User: Which surface of the target, a bacterial peptidyl-prolyl cis-trans isomerase, does this 81-residue minibinder cover?

Target: MPIDVPVSENTRVFLNFSLALEDGSEVDSNFNGPAVDFVVGDGSLLPGFERRLFGMSAGEEASFEVPPEDAFGQPNVNNVQKIKRAEFEDEIELTEGMMFSFADAAGGELPGVVTAFNDTDVEVDFNHPLAGRTITFKVRIDTVEPAEYH

Starting binder: QPPEVSGDPRPVEPLVDLGGMSPEEIDRMVDAMSAERRARILRVLSRRYPFGTINDRRALDGDDPESIRRLKRMLRRLAAR

Structure prediction before any mutation:
């Protein structure tokens, strides 16, 4: 018998979810598999999605329309960047639609997609593929329990 | 507000060429990859730009069927934009 604790700070949530676009196409789903779990605040769920779950209890289902500002943001022109062709290996034959791994100054890695190029510059789009999209976020809460510590 | 890419990102290596590929072609490409290659791409896509909202707490195993399905969905989505 599940403990009836609502989703809140310092709870562990077990759920099934789906993300879909306005045209109904599925982005991701685990409804046909076991629930996954996370602790509220651990970074597993983007804040705009996570805060929509607050107050829900075990056994509840809901569907949310999540606008871009709460989901993956709007496309940002500063995330389309020109990079010197010389920074790419000469032997690589670039094509539009080619995805590279890029290193940022913080030591992290991020993907970027080549959208155009010439002999001196390569245009790379670092926007999230779902930027600008409204997401239908559907959830079924399986279990909510207090987090063990902190 | 979308995250801005900061610093001067420098290319490390090509990951995949999605240009002009159908969803079926992408699926076959992913199936033909080594497990090591799938895991590499999953690490880059999942950590920095997670596809979906729930971080996968399972290993980023290039042979795991769920991970392979996720990779296919991510790449099909990237190719469609």
């Amino acid at each position: 018998m599940p403990i009836d604790v609502p989703v809140s700070e310092n709870t562990r949530v077990f759920l099934n979810f789906s993300l879909a676009l306005e045209d109904g196409s599925e982005v991701d789903s685990n409804f046909n598999g076991p629930a996954v779990d996370f602790v509220v605040g651990d970074g597993s769920l983007l804040p705009g999605f996570e805060r929509r779950l607050f107050g829900m209890s075990a056994g509840e289902e809901a569907s949310f329309e999540v606008p871009p500002e709460d989901a993956f943001g709007q496309p940002n022109v500063n995330n389309v960047q020109k990079i010197k062709r010389a920074e790419f290996e000469d032997e690589i034959e670039l094509t539009e639609g080619m995805m590279f791994s890029f290193a940022d100054a913080a030591g992290g890695e991020l993907p970027g997609v080549v959208t155009a190029f010439n002999d001196t510059d390569v245009e790379v789009d670092f926007n999230h593929p779902l930027a600008g999209r409204t997401i239908t976020f559907k959830v079924r809460i399986d279990t909510v329990e207090p987090a063990e510590y902190h | 507000q979308p995250p801005e890419v900061s610093g001067d990102p420098r290319p490390v290596e090509p990951l995949v060429d999605l240009g002009g590929m159908s969803p079926e072609e992408i699926d076959r490409m992913v199936d033909a990859m080594s497990a090591e290659r799938r895991a590499r791409i999953l690490r880059v896509l999942s950590r920095r730009y997670p596809f979906g909202t729930i971080n996968d707490r399972r290993a980023l195993d290039g042979d795991d069927p769920e991970s392979i399905r996720r990779l296919k969905r991510m790449l099909r989505r990237l190719a469609a934009r």

Expert: The binder's strand, R10 to D17, pairs with the target strand around M99 to A103. Its N-terminal loop follows target N76 to Q81, its helices cover target L110, P111 and P129, and another loop reaches toward target F17 and V27. Nothing here is measured; the structures and all effects on binding are computed.

User: Call the best design so far the parent. Do binder mutations P2Y and L78V damage the interface?

Expert: No, they likely benefit binding, and both carry forward. Loop residue P2 only rests against target N76, whereas Y2 hydrogen-bonds through its backbone to target Q74 and N76 and reaches N127 and H128. Helical V78 keeps target P129 and adds M99. Either mutation could be responsible.

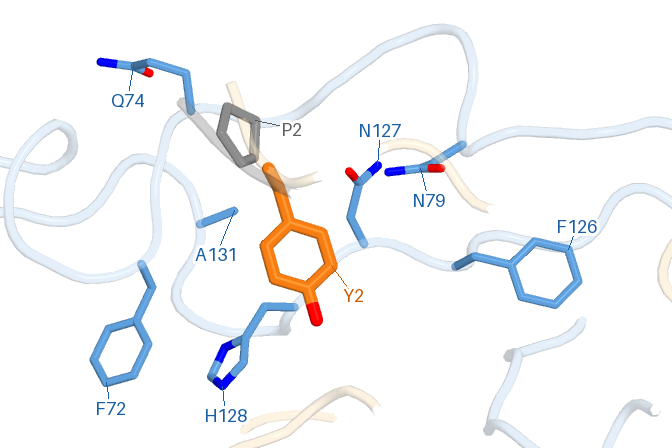
P2Y, with the old side chain gray, the new one orange, and target residues including Q74, N127 and H128 blue. Each close-up shows one of several predicted models, with close polar atoms joined by dashes; some don't hold up in repeat predictions, and the text doesn't count them.

User: Does the V44H, G52N variant gain or lose affinity?

Expert: Neither; predicted affinity is about unchanged. Helical H44 keeps valine's neighbours and adds a hydrogen bond to target S101, to no evident benefit. Loop position 52 only grazes the target either way.

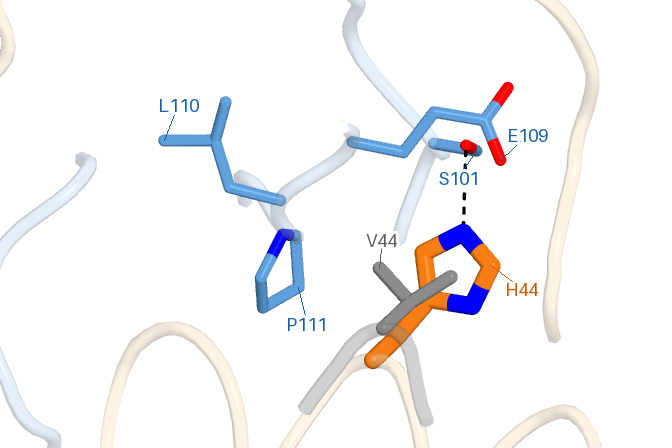
V44H beside target S101, E109, L110 and P111.

User: How does L15V with L18Y stack up against the parent?

Expert: Far behind it in predicted binding. V15 retains leucine's strand contacts, but Y18 leans on target G97 and M99 without L18's backbone bond to G97. Binder V44 also loses packing. Fraying at the strand's end is plausible, though neither mutation is isolated.

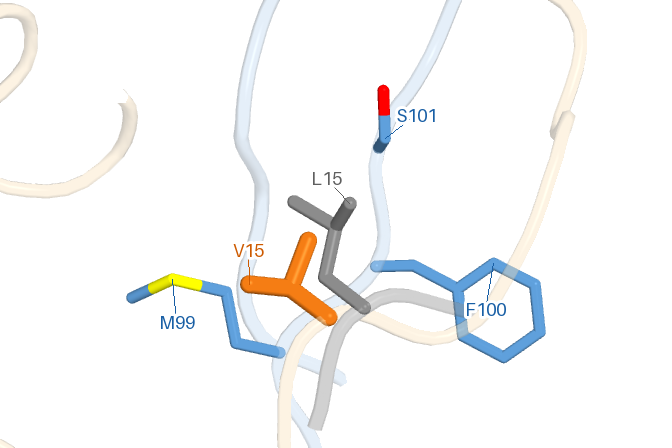
L15V beside target M99, F100 and S101.

User: Is the effect of Q1S with R73H positive, negative or null?

Expert: Null, as modelled. The binder's first residue loosens from target N76, and helical H73 trades a salt bridge with target D28 for contact with V27. That bridge appears dispensable here.

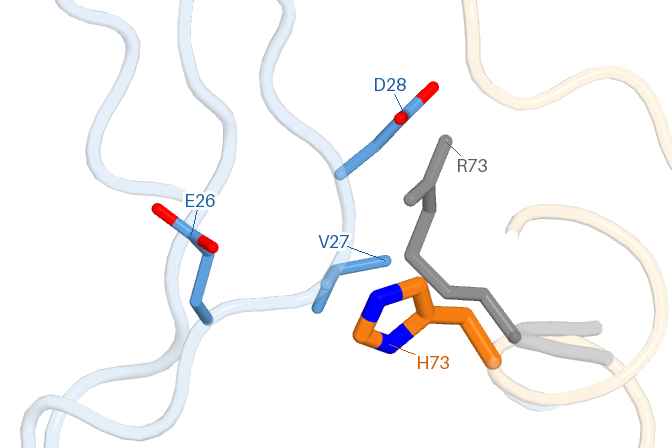
R73H near target E26, V27 and D28.

User: What happens to binding with E4Y?

Expert: It likely stays put. Glutamate and tyrosine both lie against target N78, so the ring seems to offer this loop little.

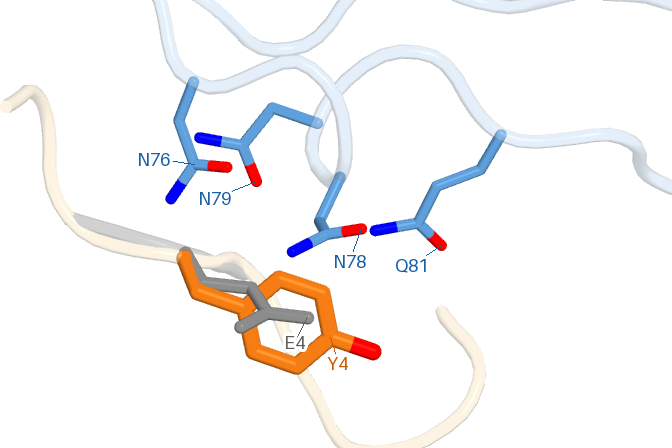
E4Y near target N76, N78 and N79.

User: Would Y2F with V5I damage the interface?

Expert: No, binding likely holds. F2 loses the bond to target N76 but still meets Q74, N127 and H128, suggesting the hydroxyl is unnecessary. I5, like valine, fits against hydrophobic target L110 and F126.

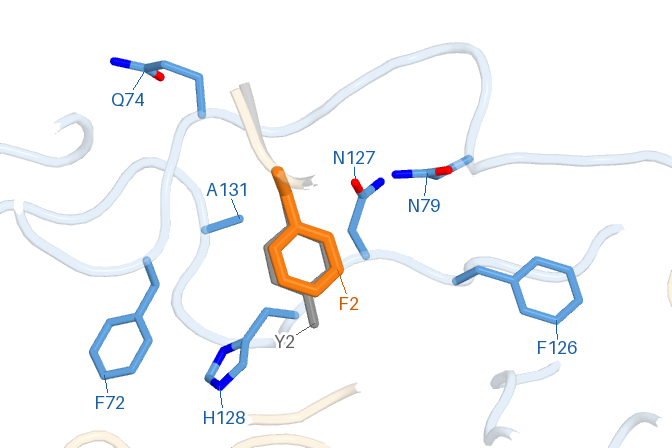
Y2F beside target Q74, N127 and H128.

User: Tell me whether D17N with P50A gains or loses affinity.

Expert: It gains predicted affinity and becomes the parent. At the strand's end, N17 keeps the hydrogen bond to target T95 but leaves M98, while loop residue A50 eases off target F72. Those local losses don't explain the gain. Changes elsewhere might: binder R10 forms a salt bridge with target E87, and binder Y49 a backbone bond to target H128.

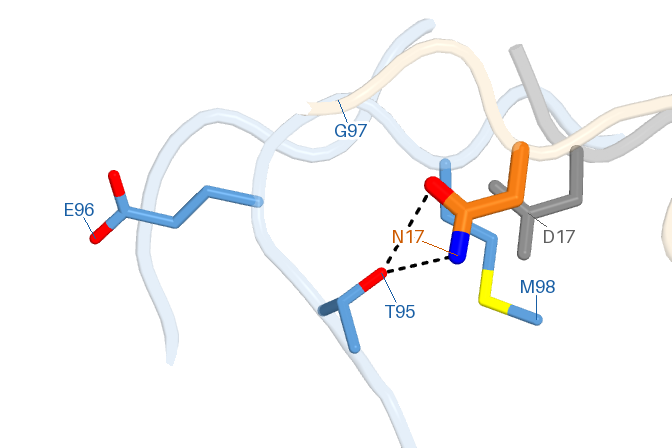
D17N beside target T95 and M98.

User: How does E13S with T53S compare with this parent?

Expert: Roughly level in the predictions. S13 keeps its strand pairing with target S101 and adds hydrogen bonding there. Loop residue S53 retains backbone pairing with target G43 and S44 but loses threonine's side-chain bond to S44.

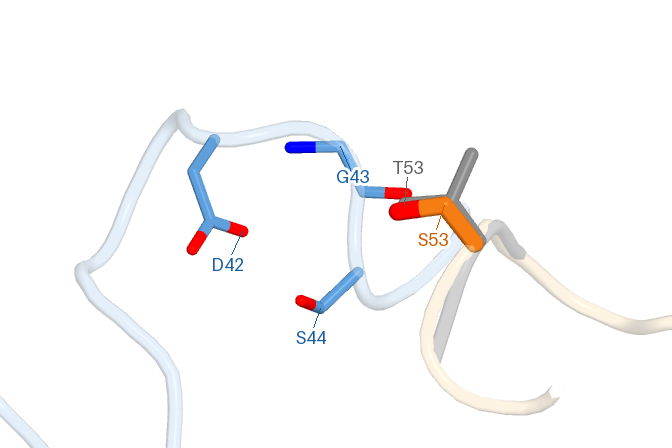
T53S beside target D42, G43 and S44.

User: Is E4T with V78M positive, negative or null for affinity?

Expert: Negative, by prediction. T4 bonds to target N76 instead of N78. M78 still touches target M99 and P129, but binder L75 loses its contact with M99. The longer methionine may crowd that patch, though T4 could also contribute.

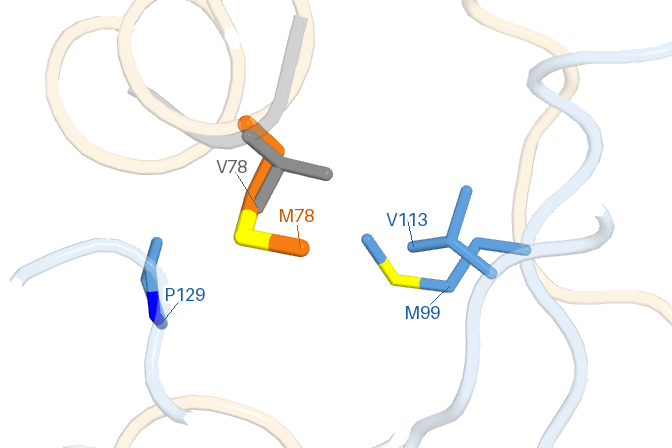
V78M near target M99, V113 and P129.

User: What happens to binding with S6A and E13R?

Expert: It likely stays put. Loop position 6 remains peripheral. R13 gains a salt bridge to target E109 as binder R40 loses its own, apparently an even exchange.

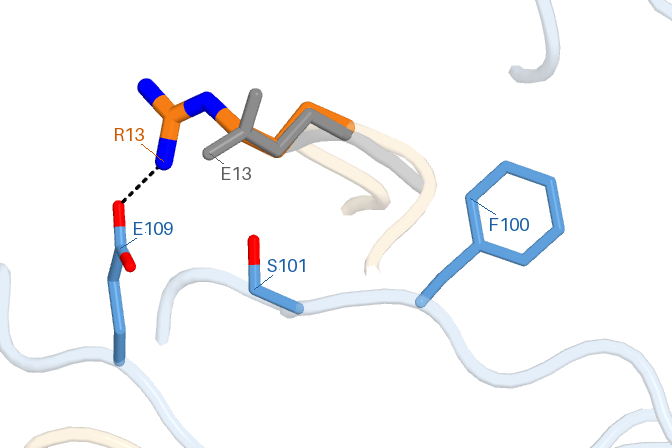
E13R near target S101 and E109.

User: Do L18F and F51Y harm the interface?

Expert: No, binding likely holds. Loop residue F51 sits among hydrophobic target residues including F17, L19 and F49; Y51 lies against target V27 and D28 instead, and binder T53 loses its backbone pairing. F18 gives up the bond to target G97, so losing that bond alone probably doesn't explain the L15V, L18Y result.

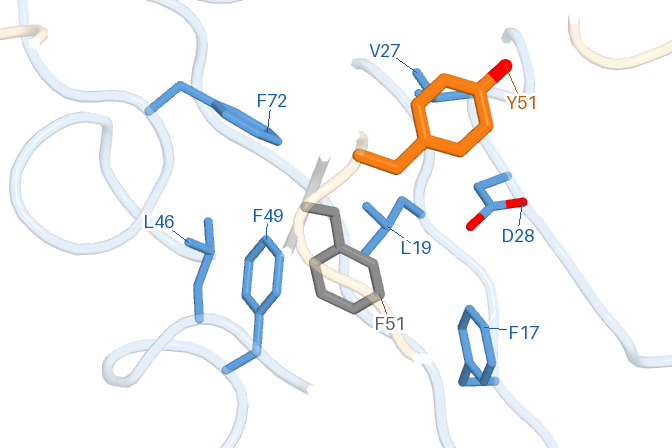
F51Y with target F17, L19, V27 and D28.

User: Does P3T with R57L gain or lose affinity?

Expert: Neither, as computed. T3 preserves the backbone bond to target N79. Loop residue L57 replaces hydrogen bonds to target D37 and S44 with packing against S44. Binder Y2 also loses backbone bonds, without evident cost.

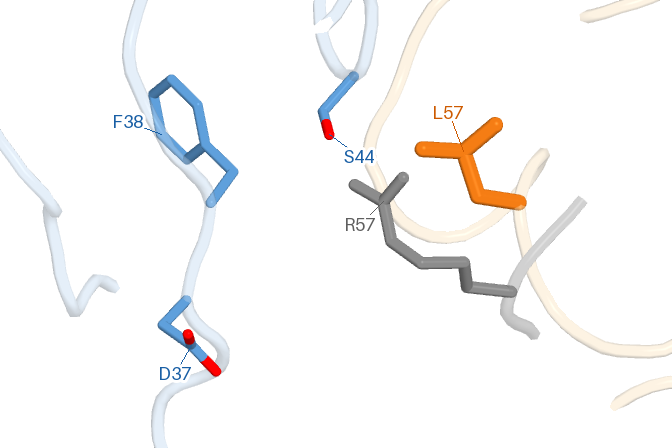
R57L near target D37, F38 and S44.

User: Where does R48D with R70P stand against the parent?

Expert: Far behind in predicted binding, and the pose shifts. Loop residue R48 stretches across target L110 and P111 and bonds to N79 and F126; the short, acidic D48 makes only a backbone bond to target H128. Binder R70 hardly meets the target, but proline could disrupt its helix. Either change may be at fault.

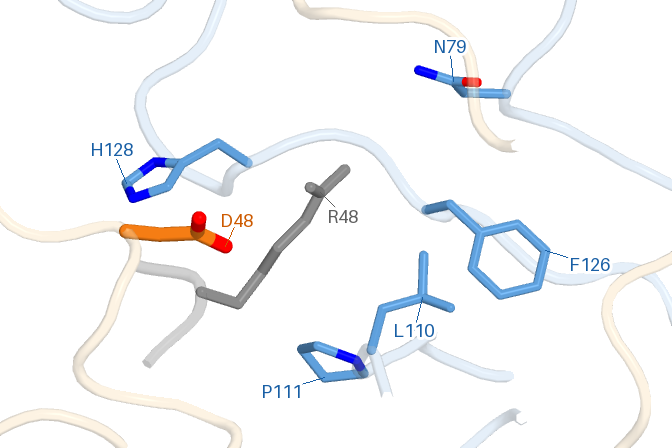
R48D among target N79, L110, P111, F126 and H128.

User: Is the effect of V5Y positive, negative or null?

Expert: Null is the prediction. Y5 keeps target N79 and L110, exchanges F126 for D104, and adds a backbone bond to Q81. This loop site seems to have room for a ring.

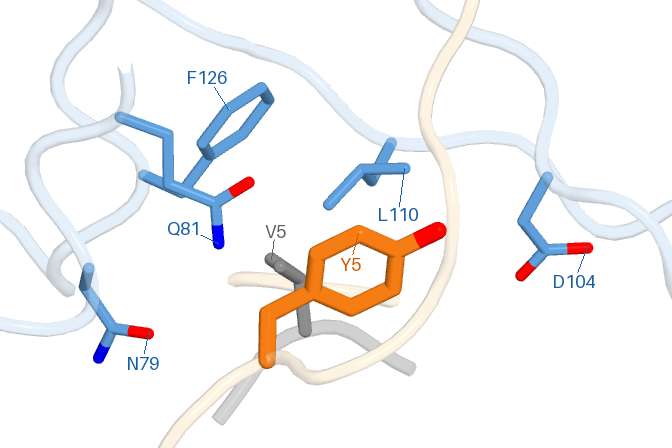
V5Y near target Q81, D104, L110 and F126.

User: What happens to binding with F51G?

Expert: It likely goes down. Glycine gives up the ring's contacts with the target's hydrophobic pocket, along with the backbone bond to target L46. Since tyrosine is tolerated outside that pocket, an aromatic side chain may matter more than its exact seat.

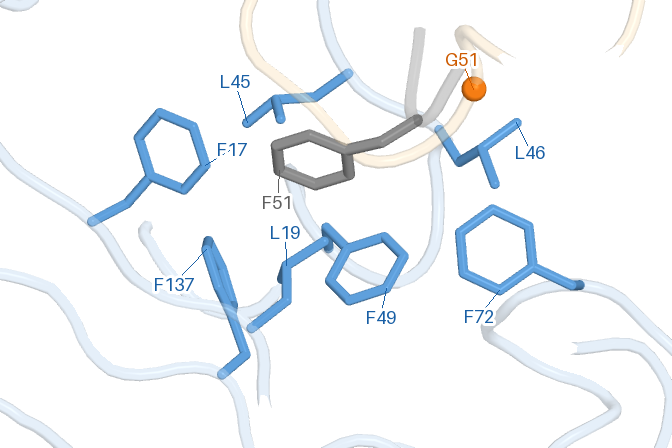
F51G with target F17, L19, L46, F49 and F72.

User: Does G52L damage the interface?

Expert: No, binding likely holds. Leucine reaches target L19, which glycine does not, but binder F51 loses target F17 and L45. The changes may cancel.

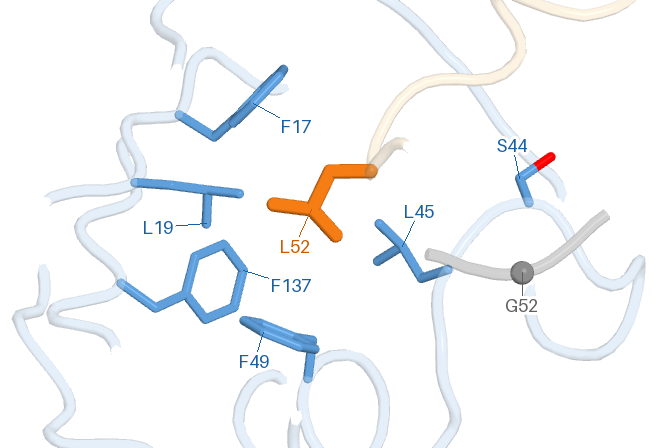
G52L near target F17, L19 and L45, with the old binder laid onto the new pose.

User: Does binder mutation L45A gain or lose affinity?

Expert: It gains modelled affinity and carries forward. This helix position keeps target P111 and lets go of M99. Binder A50 gains a backbone bond to target H128, and binder F51 moves from target F17 and L19 to V27 and D28. A smaller side chain may let the neighbouring loop settle differently.

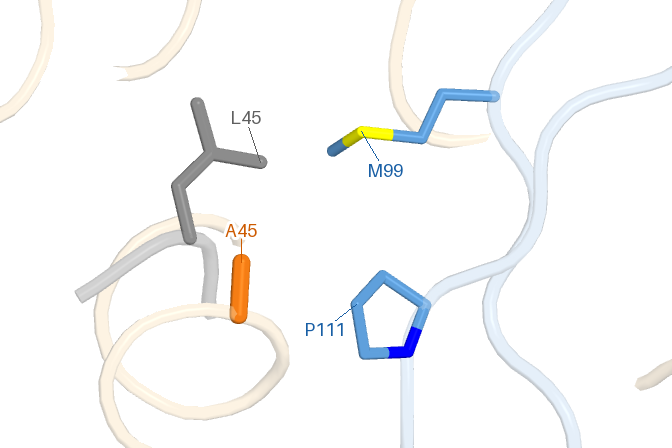
Binder L45A beside target M99 and P111.

User: How does R57Q with V78A stack up against that parent?

Expert: Far behind it, by prediction. Q57 loses the bond to target D37's backbone, A78 scarcely reaches target P129, and binder A45 parts from target P111. The earlier tolerance of R57L points toward alanine being too small at 78, but that remains an inference.

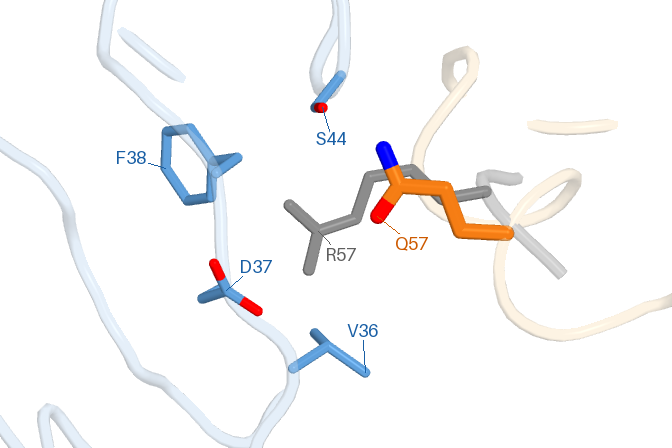
R57Q near target D37, F38 and S44.

User: Which design is best overall, and what does this target want?

Expert: The variant carrying P2Y, D17N, L45A, P50A and L78V, which is predicted to bind far better than the start.

Its sequence: QYPEVSGDPRPVEPLVNLGGMSPEEIDRMVDAMSAERRARILRVASRRYAFGTINDRRALDGDDPESIRRLKRMLRRVAAR

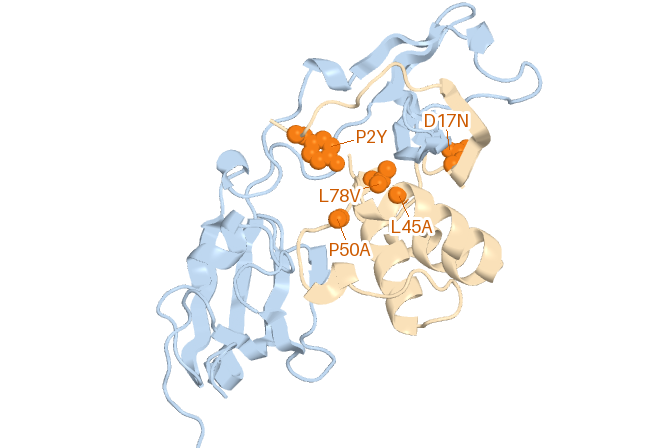
The whole final complex, target pale blue and binder pale orange, with side chains that differ from the start as orange spheres.

The predictions favor a binder strand paired along target M99 to A103, with hydrophobic V12, L15 and V16. Around it, they favor an aromatic residue at binder position 2 against target N127 and H128, another at binder position 51, and a long arginine at 48 across target L110 and P111. Size appears to matter in the helices: alanine at 45 beside target P111, and valine at 78 beside target P129. Binder N17 and A50 are favored as a pair, while extra polar contacts at 13 or 44 bring no evident gain.

They argue against glycine at 51 and, less certainly because the mutations come in pairs, against L15V with L18Y, aspartate at 48 with proline at 70, and methionine or alanine at 78.